Designing a minibinder against the immunity protein Imm1

Target, immunity protein Imm1: MSVRLNKKALEHARKLVKQGKVVHDERDDWSEDAPSTDDENRFIDKHGWDEYALWHLGEDPDASEETKGRFSFPYGDFSKVHRCAVISLESRAAQNDHDDIAEETKRLLERIDGE

Starting binder: VLSDAEVRDYFHSASNLRGDKEFEAAIYDRMAPIIRRAIAGGDRRAAQRALRRRFEREYDEFWARR

Computed backbone of the complex, before any changes:
Amino acid sequence: MSVRLNKKALEHARKLVKQGKVVHDERDDWSEDAPSTDDENRFIDKHGWDEYALWHLGEDPDASEETKGRFSFPYGDFSKVHRCAVISLESRAAQNDHDDIAEETKRLLERIDGE
Amino acid sequence: VLSDAEVRDYFHSASNLRGDKEFEAAIYDRMAPIIRRAIAGGDRRAAQRALRRRFEREYDEFWARR
């Protein structure tokens, strides 16, 4: 089963970048900046699974709709897009034969850096 | 003591950064006790960040063996 591009999440990320809601962090920060398990659970409790899905560029259509394992490639902190996350996502998507995700994350990074 | 569901939550938080279901299946049994020990150490935020760095190394090694 393969992870597919979550187009709704991509549009959500593009909107945030256009609004300037970006943390311009450096390489190798994402492990430190990524939401904690508690942050994720609190977000899901408050906003629901549809909102959680918008924060992940990858979606496994074979997984249950209300499980964390369905969603991959988180790109932000539930408020802003993180530049370091987009860098990490591009690299990992290219590595794993997710060419559409890799291409779109490269374009997203170019928009972030062109600002 | 973490429940099995909580261990799974920490696993997904570390593994979902790269969207690789084959990697996840390959390492879960080895990583689960490591996760239990790391989180039991008290500072859950620091442990979770360290686990994510550990998963970066595990992932690179997994693909280097191909």
């Amino acid at each position: 089963m393969s992870v597919r591009l979550n187009k709704k999440a991509l549009e959500h990320a593009r909107k945030l970048v256009k609004q300037g809601k970006v943390v311009h962090d450096e390489r190798d920060d994402w492990s430190e900046d990524a939401p904690s398990t508690d942050d994720e659970n609190r977000f899901i409790d408050k906003h629901g699974w549809d909102e959680y899905a918008l924060w992940h560029l990858g979606e496994d259509p074979d997984a249950s709709e209300e499980t964390k394992g369905r969603f991959s490639f988180p790109y932000g902190d539930f408020s802003k897009v993180h530049r370091c996350a987009v860098i990490s996502l591009e690299s990992r998507a290219a590595q794993n034969d997710h060419d559409d995700i890799a291409e779109e994350t490269k374009r997203l990074l170019e928009r972030i850096d062109g600002e | 003591v973490l429940s099995d569901a909580e261990v799974r939550d920490y696993f997904h938080s570390a593994s979902n950064l790269r969207g690789d279901k084959e990697f996840e299946a390959a390492i879960y049994d080895r990583m689960a006790p490591i996760i239990r020990r790391a989180i039991a150490g008290g500072d859950r935020r620091a442990a979770q960040r360290a686990l994510r760095r550990r998963f970066e190394r595990e992932y690179d090694e997994f693909w280097a063996r191909r």

Every structure and binding outcome here was predicted by computation, and none was measured.

Round 1. Asn16Asp/Arg52Glu was made in the starting binder, the first incumbent. Binder Asn16 had rested against target Ser72 and shared a backbone hydrogen bond with Phe73, while binder Arg52 had touched target Ser31 and Ala34 and hydrogen-bonded to the backbone of Ala34 and Pro35. Following these mutations, the binder was predicted to bind far less tightly. No reliable complex emerged. Glutamate cannot donate hydrogen bonds to backbone carbonyls as arginine does, which may have contributed.

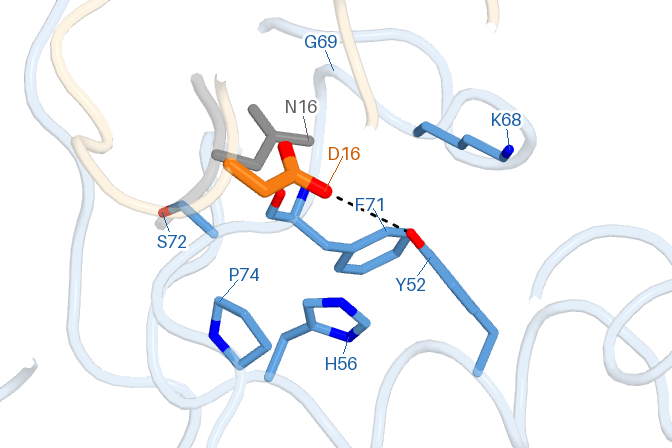
Asn16Asp, with the old side chain in gray, the new one in orange, and target residues including Phe71, Ser72 and Pro74 in blue. The close-ups each come from a single predicted structure, whose polar contacts are dashed; the text goes by what most predictions agree on, which may be fewer bonds.

Round 2. Arg18Asp/Tyr59Ile changed two binder residues that each lay against target Arg92 and hydrogen-bonded to Asn96. With this pair, predicted affinity fell. The variant could not be placed on the target with confidence. Aspartate might seem a natural partner for Arg92, but any benefit was perhaps outweighed by the loss of packing from the longer side chains.

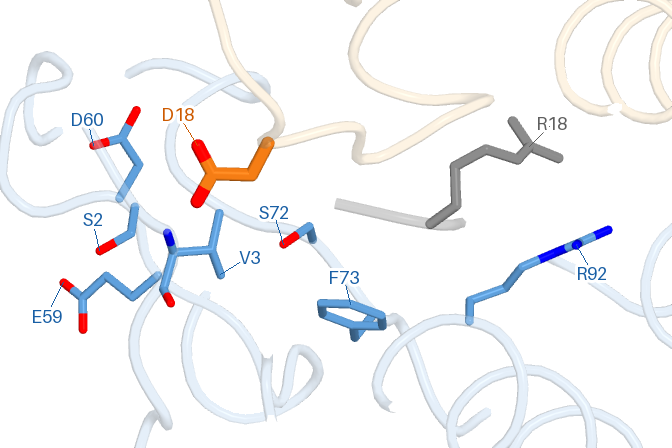
Arg18Asp, with the variant laid onto the earlier design's pose, near target Ser72, Phe73 and Arg92.

Round 3. Arg49Met/Tyr59Lys replaced binder Arg49, which touched target Ser31 and Glu32, and binder Tyr59, the partner of target Arg92 and Asn96. This variant was expected to bind less strongly than the incumbent. Its bound position was uncertain, but charge offered a plausible reason: a positive group had been removed beside acidic Glu32 and another introduced beside basic Arg92.

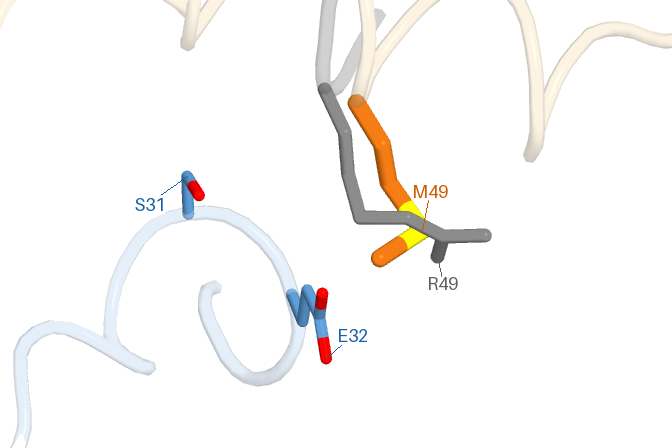
Arg49Met beside target Ser31 and Glu32.

Round 4. In Ser13Lys/Trp63Asn, binder Ser13 had only grazed target Pro35, Thr37 and Glu40, and binder Trp63 had just reached target Asn96. The computed outcome for engagement of the target was a loss. There was no dependable model of the complex, and such faint original contacts did not explain the result.

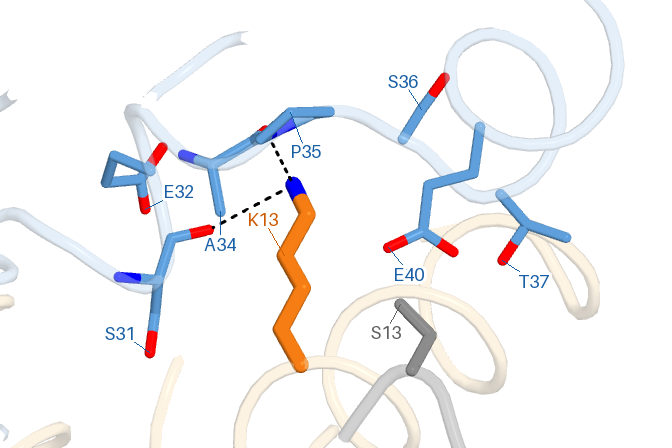
Ser13Lys near target Pro35, Thr37 and Glu40.

Round 5. Tyr10Leu/Leu17Met altered the binder's first helix, where Tyr10 had touched target Thr37 and Leu17 had touched target Pro74. Following these mutations, the binder was predicted to bind more tightly, and it became the incumbent. Leu10 stayed against Thr37, while Met17 reached target Trp30, Ala85, Ser88 and Leu89 as well as Pro74. Among other shifts, binder His12 gained hydrogen bonds to the backbone of target Lys68 and Phe71, and binder Arg49 formed a salt bridge with target Glu32. Flexible, unbranched methionine probably fitted deeper into a largely nonpolar pocket, although its effect could not be separated from that of Leu10.

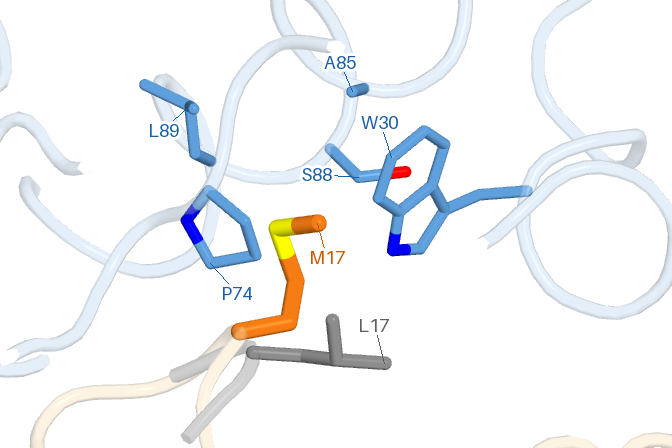
Leu17Met among target Trp30, Pro74, Ala85, Ser88 and Leu89.

Round 6. Arg44Leu/Arg52Glu changed the binder's third helix. Arg44 had formed a salt bridge with target Asp38, and Arg52 had lain on target Ser31 and Ala34, hydrogen-bonding to the backbone of Ser31 and Pro35. With these mutations, modelled affinity fell sharply. No trustworthy binding mode was found. Removing two positive charges and adding a negative one probably suited this acidic stretch of the target poorly.

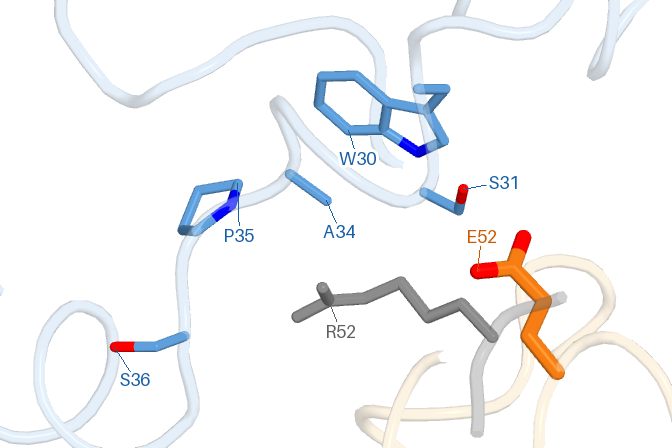
Arg52Glu near target Ser31, Ala34 and Pro35.

Round 7. Asp20Glu/Arg66Gln involved two binder loop residues: Asp20 rested on target Asn96, which the terminal Arg66 only brushed. The variant was predicted to bind much less strongly. Its placement was too uncertain for contacts to be read. Glutamate kept the charge at position 20, so its extra length may have mattered in the short loop, though Gln66 could also have been responsible.

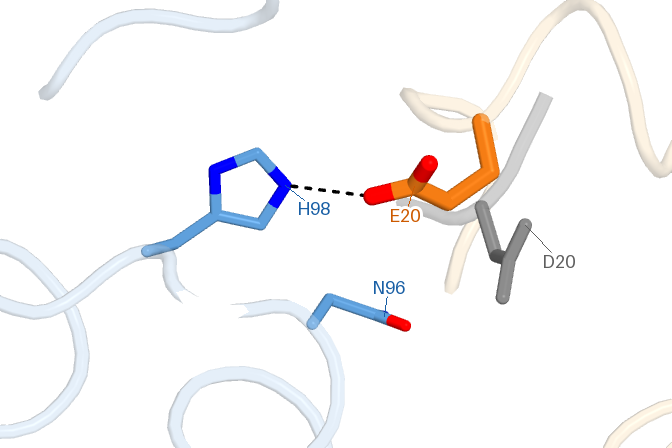
Asp20Glu beside target Asn96 and His98.

Round 8. His12Tyr/Asp60Glu replaced binder His12, which touched target Lys68 and hydrogen-bonded to the backbone of Lys68 and Phe71, and binder Asp60, which formed a salt bridge with target Arg92. The predicted outcome for target engagement was a loss. Tyr12 lay against target Lys68 and Gly69 without those hydrogen bonds, Glu60 held no lasting contact, and binder Met17 drew away from target Ala85 and Leu89. The larger side chains apparently could not reproduce the original polar geometry.

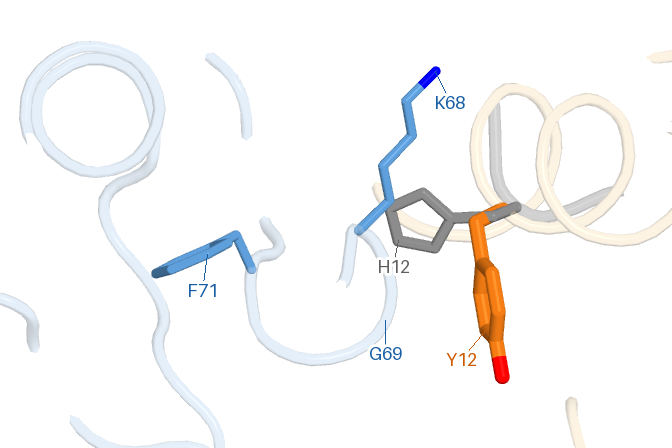
His12Tyr beside target Lys68, Gly69 and Phe71.

Round 9. Met17Arg/Asp20Glu changed the binder methionine in the target pocket around Trp30 and Pro74, together with the aspartate resting on target Asn96. Following these mutations, the binder was expected to bind far less tightly. The prediction did not settle on a complex. Burying a charge among nonpolar side chains is costly and offered a likely reason, although Glu20 may have added to the penalty.

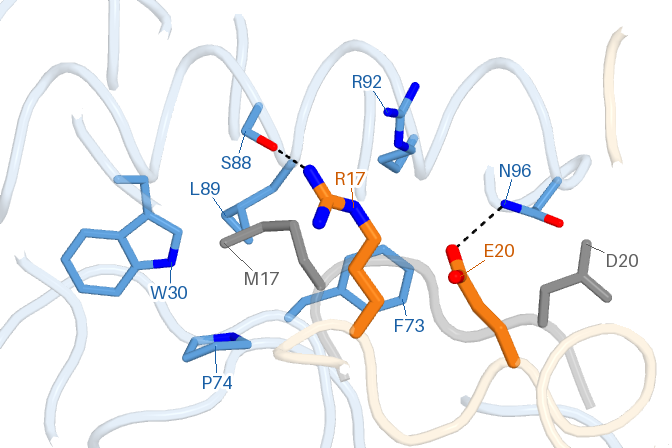
Met17Arg/Asp20Glu with target Trp30, Pro74, Leu89, Arg92 and Asn96.

Round 10. In Arg18Gly/Arg53Met, binder Arg18 had lain against the like-charged target Arg92 and made a backbone hydrogen bond to Asn96, while binder Arg53 had paired with target Glu32. With both replaced, computed affinity fell steeply. No bound arrangement could be trusted. Glycine offers no side chain for packing and may have loosened the end of the first helix, and methionine could not sustain a salt bridge.

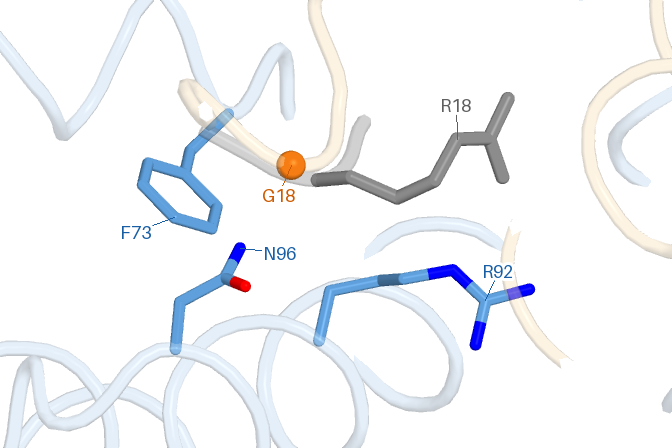
Arg18Gly near target Phe73, Arg92 and Asn96.

Round 11. Arg18Leu/Trp63Leu replaced the same binder arginine beside target Arg92, along with binder Trp63, which in the incumbent touched target Gln95. This variant was predicted to bind much more strongly and became the incumbent, with Leu10 and Met17 retained. Leu18 still rested on Arg92, though without the backbone hydrogen bond to Asn96, and Leu63 still met Gln95. Leucine at 18 plausibly relieved charge repulsion while supplying packing and helix stability that aspartate and glycine could not. The share due to Leu63 remained unknown.

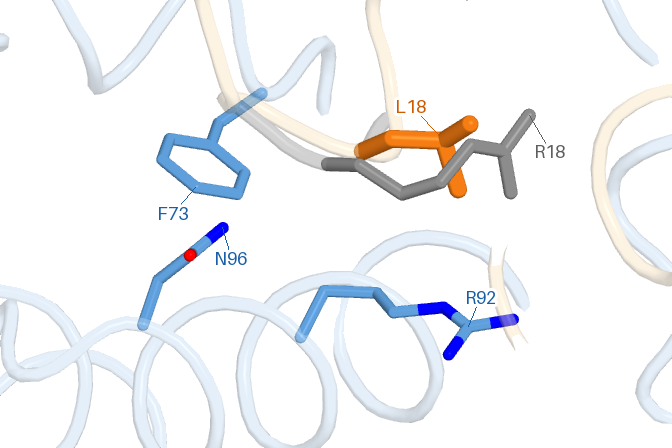
Arg18Leu near target Phe73, Arg92 and Asn96.

Round 12. Gly19Gln/Leu63Tyr changed binder Gly19, whose backbone hydrogen-bonded to target Asn96 and His98, and binder Leu63, which touched target Gln95. The modelled outcome for engagement was a large loss. Gln19 still bonded to Asn96 and His98 and also reached target Val3, Ser72 and Phe73, but Tyr63 found no stable partner. Binder Lys21 lost its packing against target Asp60 and its hydrogen bond to Gly69. A side chain at 19 may have distorted a turn that relied on glycine's flexibility.

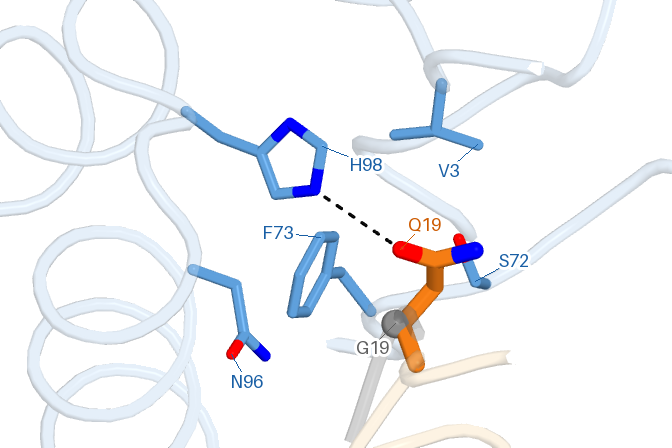
Gly19Gln among target Val3, Ser72, Phe73, Asn96 and His98.

Round 13. Leu10His/Asn16Leu replaced binder Leu10, which touched target Thr37, and binder Asn16, which touched target Pro74 and shared a backbone hydrogen bond with Phe73. Following these mutations, the binder was predicted to bind far less tightly. Yet those contacts survived, His10 added a hydrogen bond to Thr37, and binder Ser13 bonded to target Thr37 and Glu40, while binder Arg52 slipped off target Ala34. The contacts did not account for so large a drop.

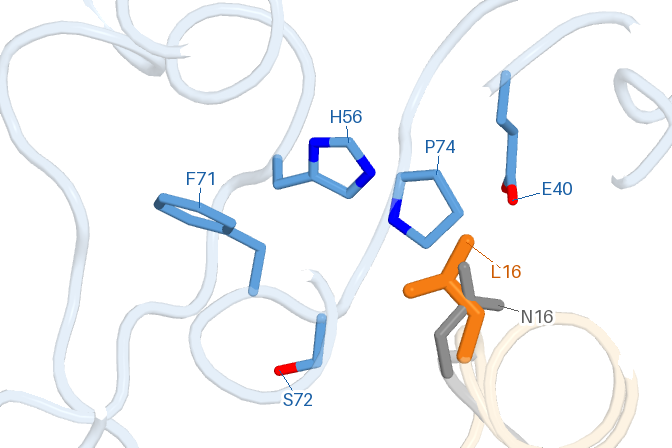
Asn16Leu near target His56, Phe71, Ser72 and Pro74.

Round 14. Met17Glu/Arg45Lys changed the binder's pocket methionine and its Arg45, which lay on target Ser36 and formed a salt bridge with Asp39, close to target Arg42. With this pair, predicted affinity fell markedly. Glu17 touched only target Trp30 and Pro74, and Lys45 made no persistent contact. As with arginine at 17, the pocket probably disfavored a charge, and the missing salt bridge may have cost more besides.

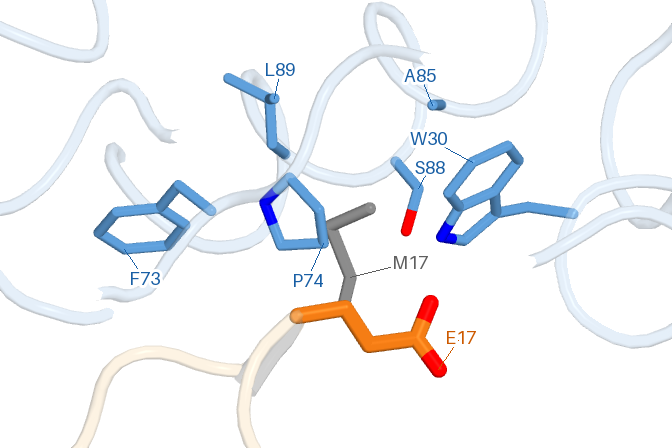
Met17Glu with target Trp30, Pro74, Ala85, Ser88 and Leu89.

Round 15. In Gln48Met/Arg52Val, binder Gln48 had touched target Ser36 and hydrogen-bonded to the backbone and side chain of Thr37. Binder Arg52 had lain on target Ser31 and Ala34, bonding to the Ser31 backbone. The variant was expected to bind much less strongly. Neither new residue kept hold of the target, and the salt bridges from binder Arg45 to target Asp39 and from binder Arg53 to target Glu32 disappeared. This surface seemed to need hydrogen-bonding partners that nonpolar side chains could not provide.

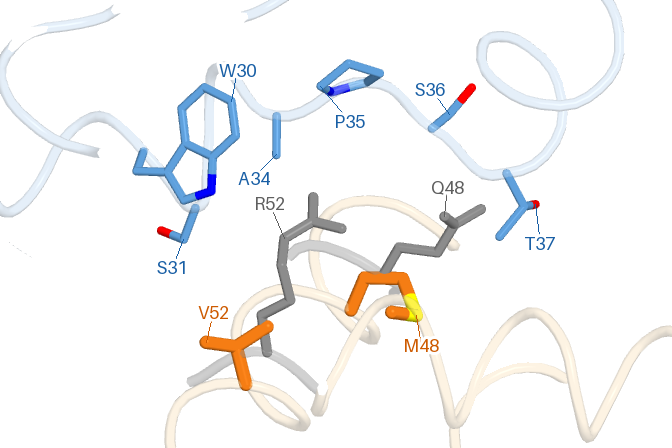
Gln48Met/Arg52Val along target Ser31, Ala34, Ser36 and Thr37.

Round 16. Asp9Tyr/Leu10His replaced binder Asp9, which formed a salt bridge with target Lys68, and binder Leu10, which rested on target Thr37. The computed outcome for engagement was a heavy loss. Tyr9 touched Lys68 without the charge pairing. His10 and binder Ser13 gained hydrogen bonds as in round 13, while binder Gln48 lost its bond to the Thr37 side chain. The broken salt bridge was a plausible cause, though His10 had now appeared in two poorly ranked variants.

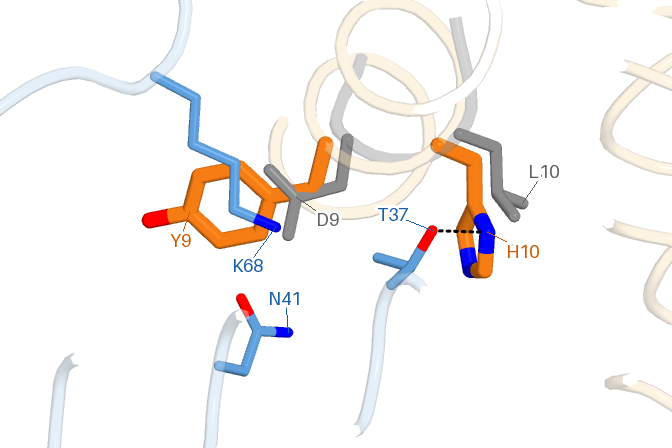
Asp9Tyr/Leu10His near target Thr37, Asn41 and Lys68.

Round 17. Asn16Leu/Tyr59His changed binder Asn16, which met target Phe73 and Pro74, and binder Tyr59, which lay on target Arg92 and hydrogen-bonded to Asn96. Following these mutations, the binder was predicted to bind less tightly. Leu16 added contacts with target His56 and Ser72. His59 hydrogen-bonded to Arg92 in place of the tyrosine's interactions, binder Glu56 lost its salt bridge to that arginine, and binder Leu10 left target Thr37. Like isoleucine and lysine, histidine probably lacked tyrosine's combination of a broad ring and a far-reaching hydroxyl.

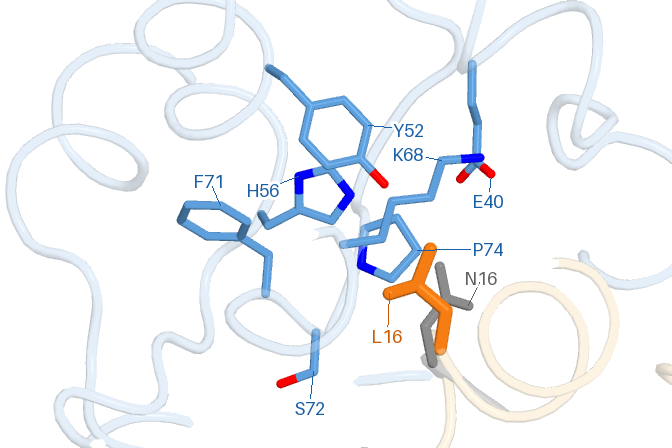
Asn16Leu with target Tyr52, His56, Ser72 and Pro74.

Round 18. Glu56Asp/Arg66Glu altered binder Glu56, a salt-bridge partner of target Arg92, and binder Arg66, which skimmed target Asn96. With these mutations, modelled affinity fell. Asp56 kept the salt bridge, and Glu66 had no consistent contact with the target. The contacts changed too little to explain the decline.

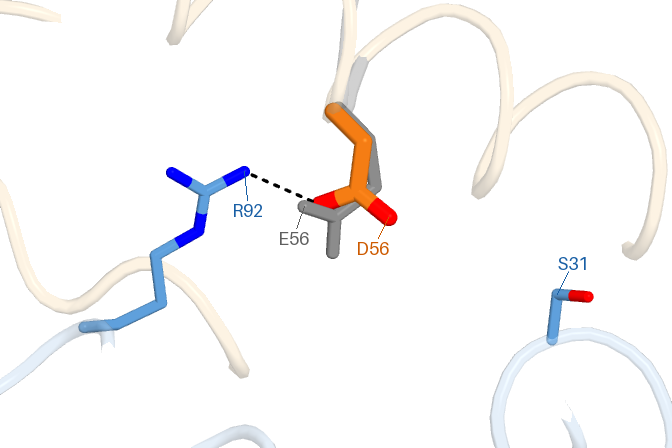
Glu56Asp with target Ser31 and Arg92.

Round 19. Phe11Tyr/Ser13Leu changed binder Phe11, which had no regular target contact, and binder Ser13, which lightly touched target Pro35, Thr37 and Glu40. The variant was predicted to bind much less strongly. Tyr11 likewise stayed off the target, Leu13 pressed against Thr37, and binder Arg52 lost its hydrogen bond to target Ser31 and its contact with Ala34. Bulk at 13 may have crowded the interface, which would also fit the lysine in round 4, but an effect of Tyr11 on the binder's fold could not be excluded.

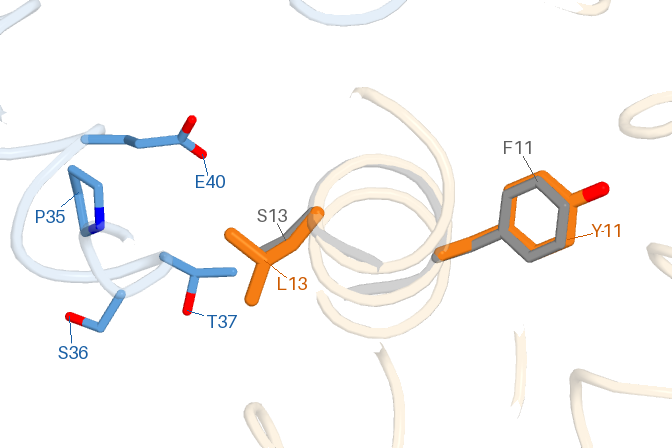
Phe11Tyr/Ser13Leu with target Pro35, Ser36, Thr37 and Glu40.

The best design overall was that of round 11, carrying Tyr10Leu/Leu17Met/Arg18Leu/Trp63Leu. It was predicted to bind far more tightly than the starting binder.

Final binder: VLSDAEVRDLFHSASNMLGDKEFEAAIYDRMAPIIRRAIAGGDRRAAQRALRRRFEREYDEFLARR

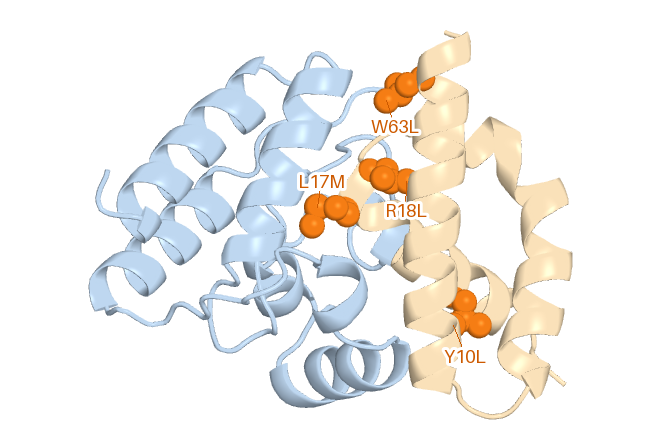
The whole final complex, with the target in pale blue, the binder in pale orange and the side chains that differ from the start as orange spheres.

Because mutations always came in pairs, the preferences of single positions remained inferences. On the binder's first helix, the predictions favored methionine at 17 for the target pocket lined by Trp30, Pro74, Ala85, Ser88 and Leu89, and an uncharged, helix-forming leucine at 18 against target Arg92. They also favored aspartate at 9 for target Lys68, leucine at 10 on target Thr37, histidine at 12 and asparagine at 16 along the target backbone, and a small residue at 13. Just beyond that helix, the best design kept Gly19 and Asp20 beside target Asn96, and Lys21 paired with target Asp60.

On the binder's third helix, the predictions favored hydrogen-bond donors and positive charge, supplied by Arg45, Gln48, Arg49, Arg52 and Arg53, facing the acidic target stretch from Asp29 to Asp39. Further along, binder Glu56, Tyr59 and Asp60 surrounded target Arg92 with negative charge and an aromatic ring, and binder Leu63 met target Gln95.

The predictions disfavored variants with a charge at binder position 17, glycine or aspartate at 18, larger side chains at 13, 19 or 20, or a replacement for Arg52 or Tyr59. Neither preserving a residue's charge nor adding contacts was enough to ensure that predicted affinity held.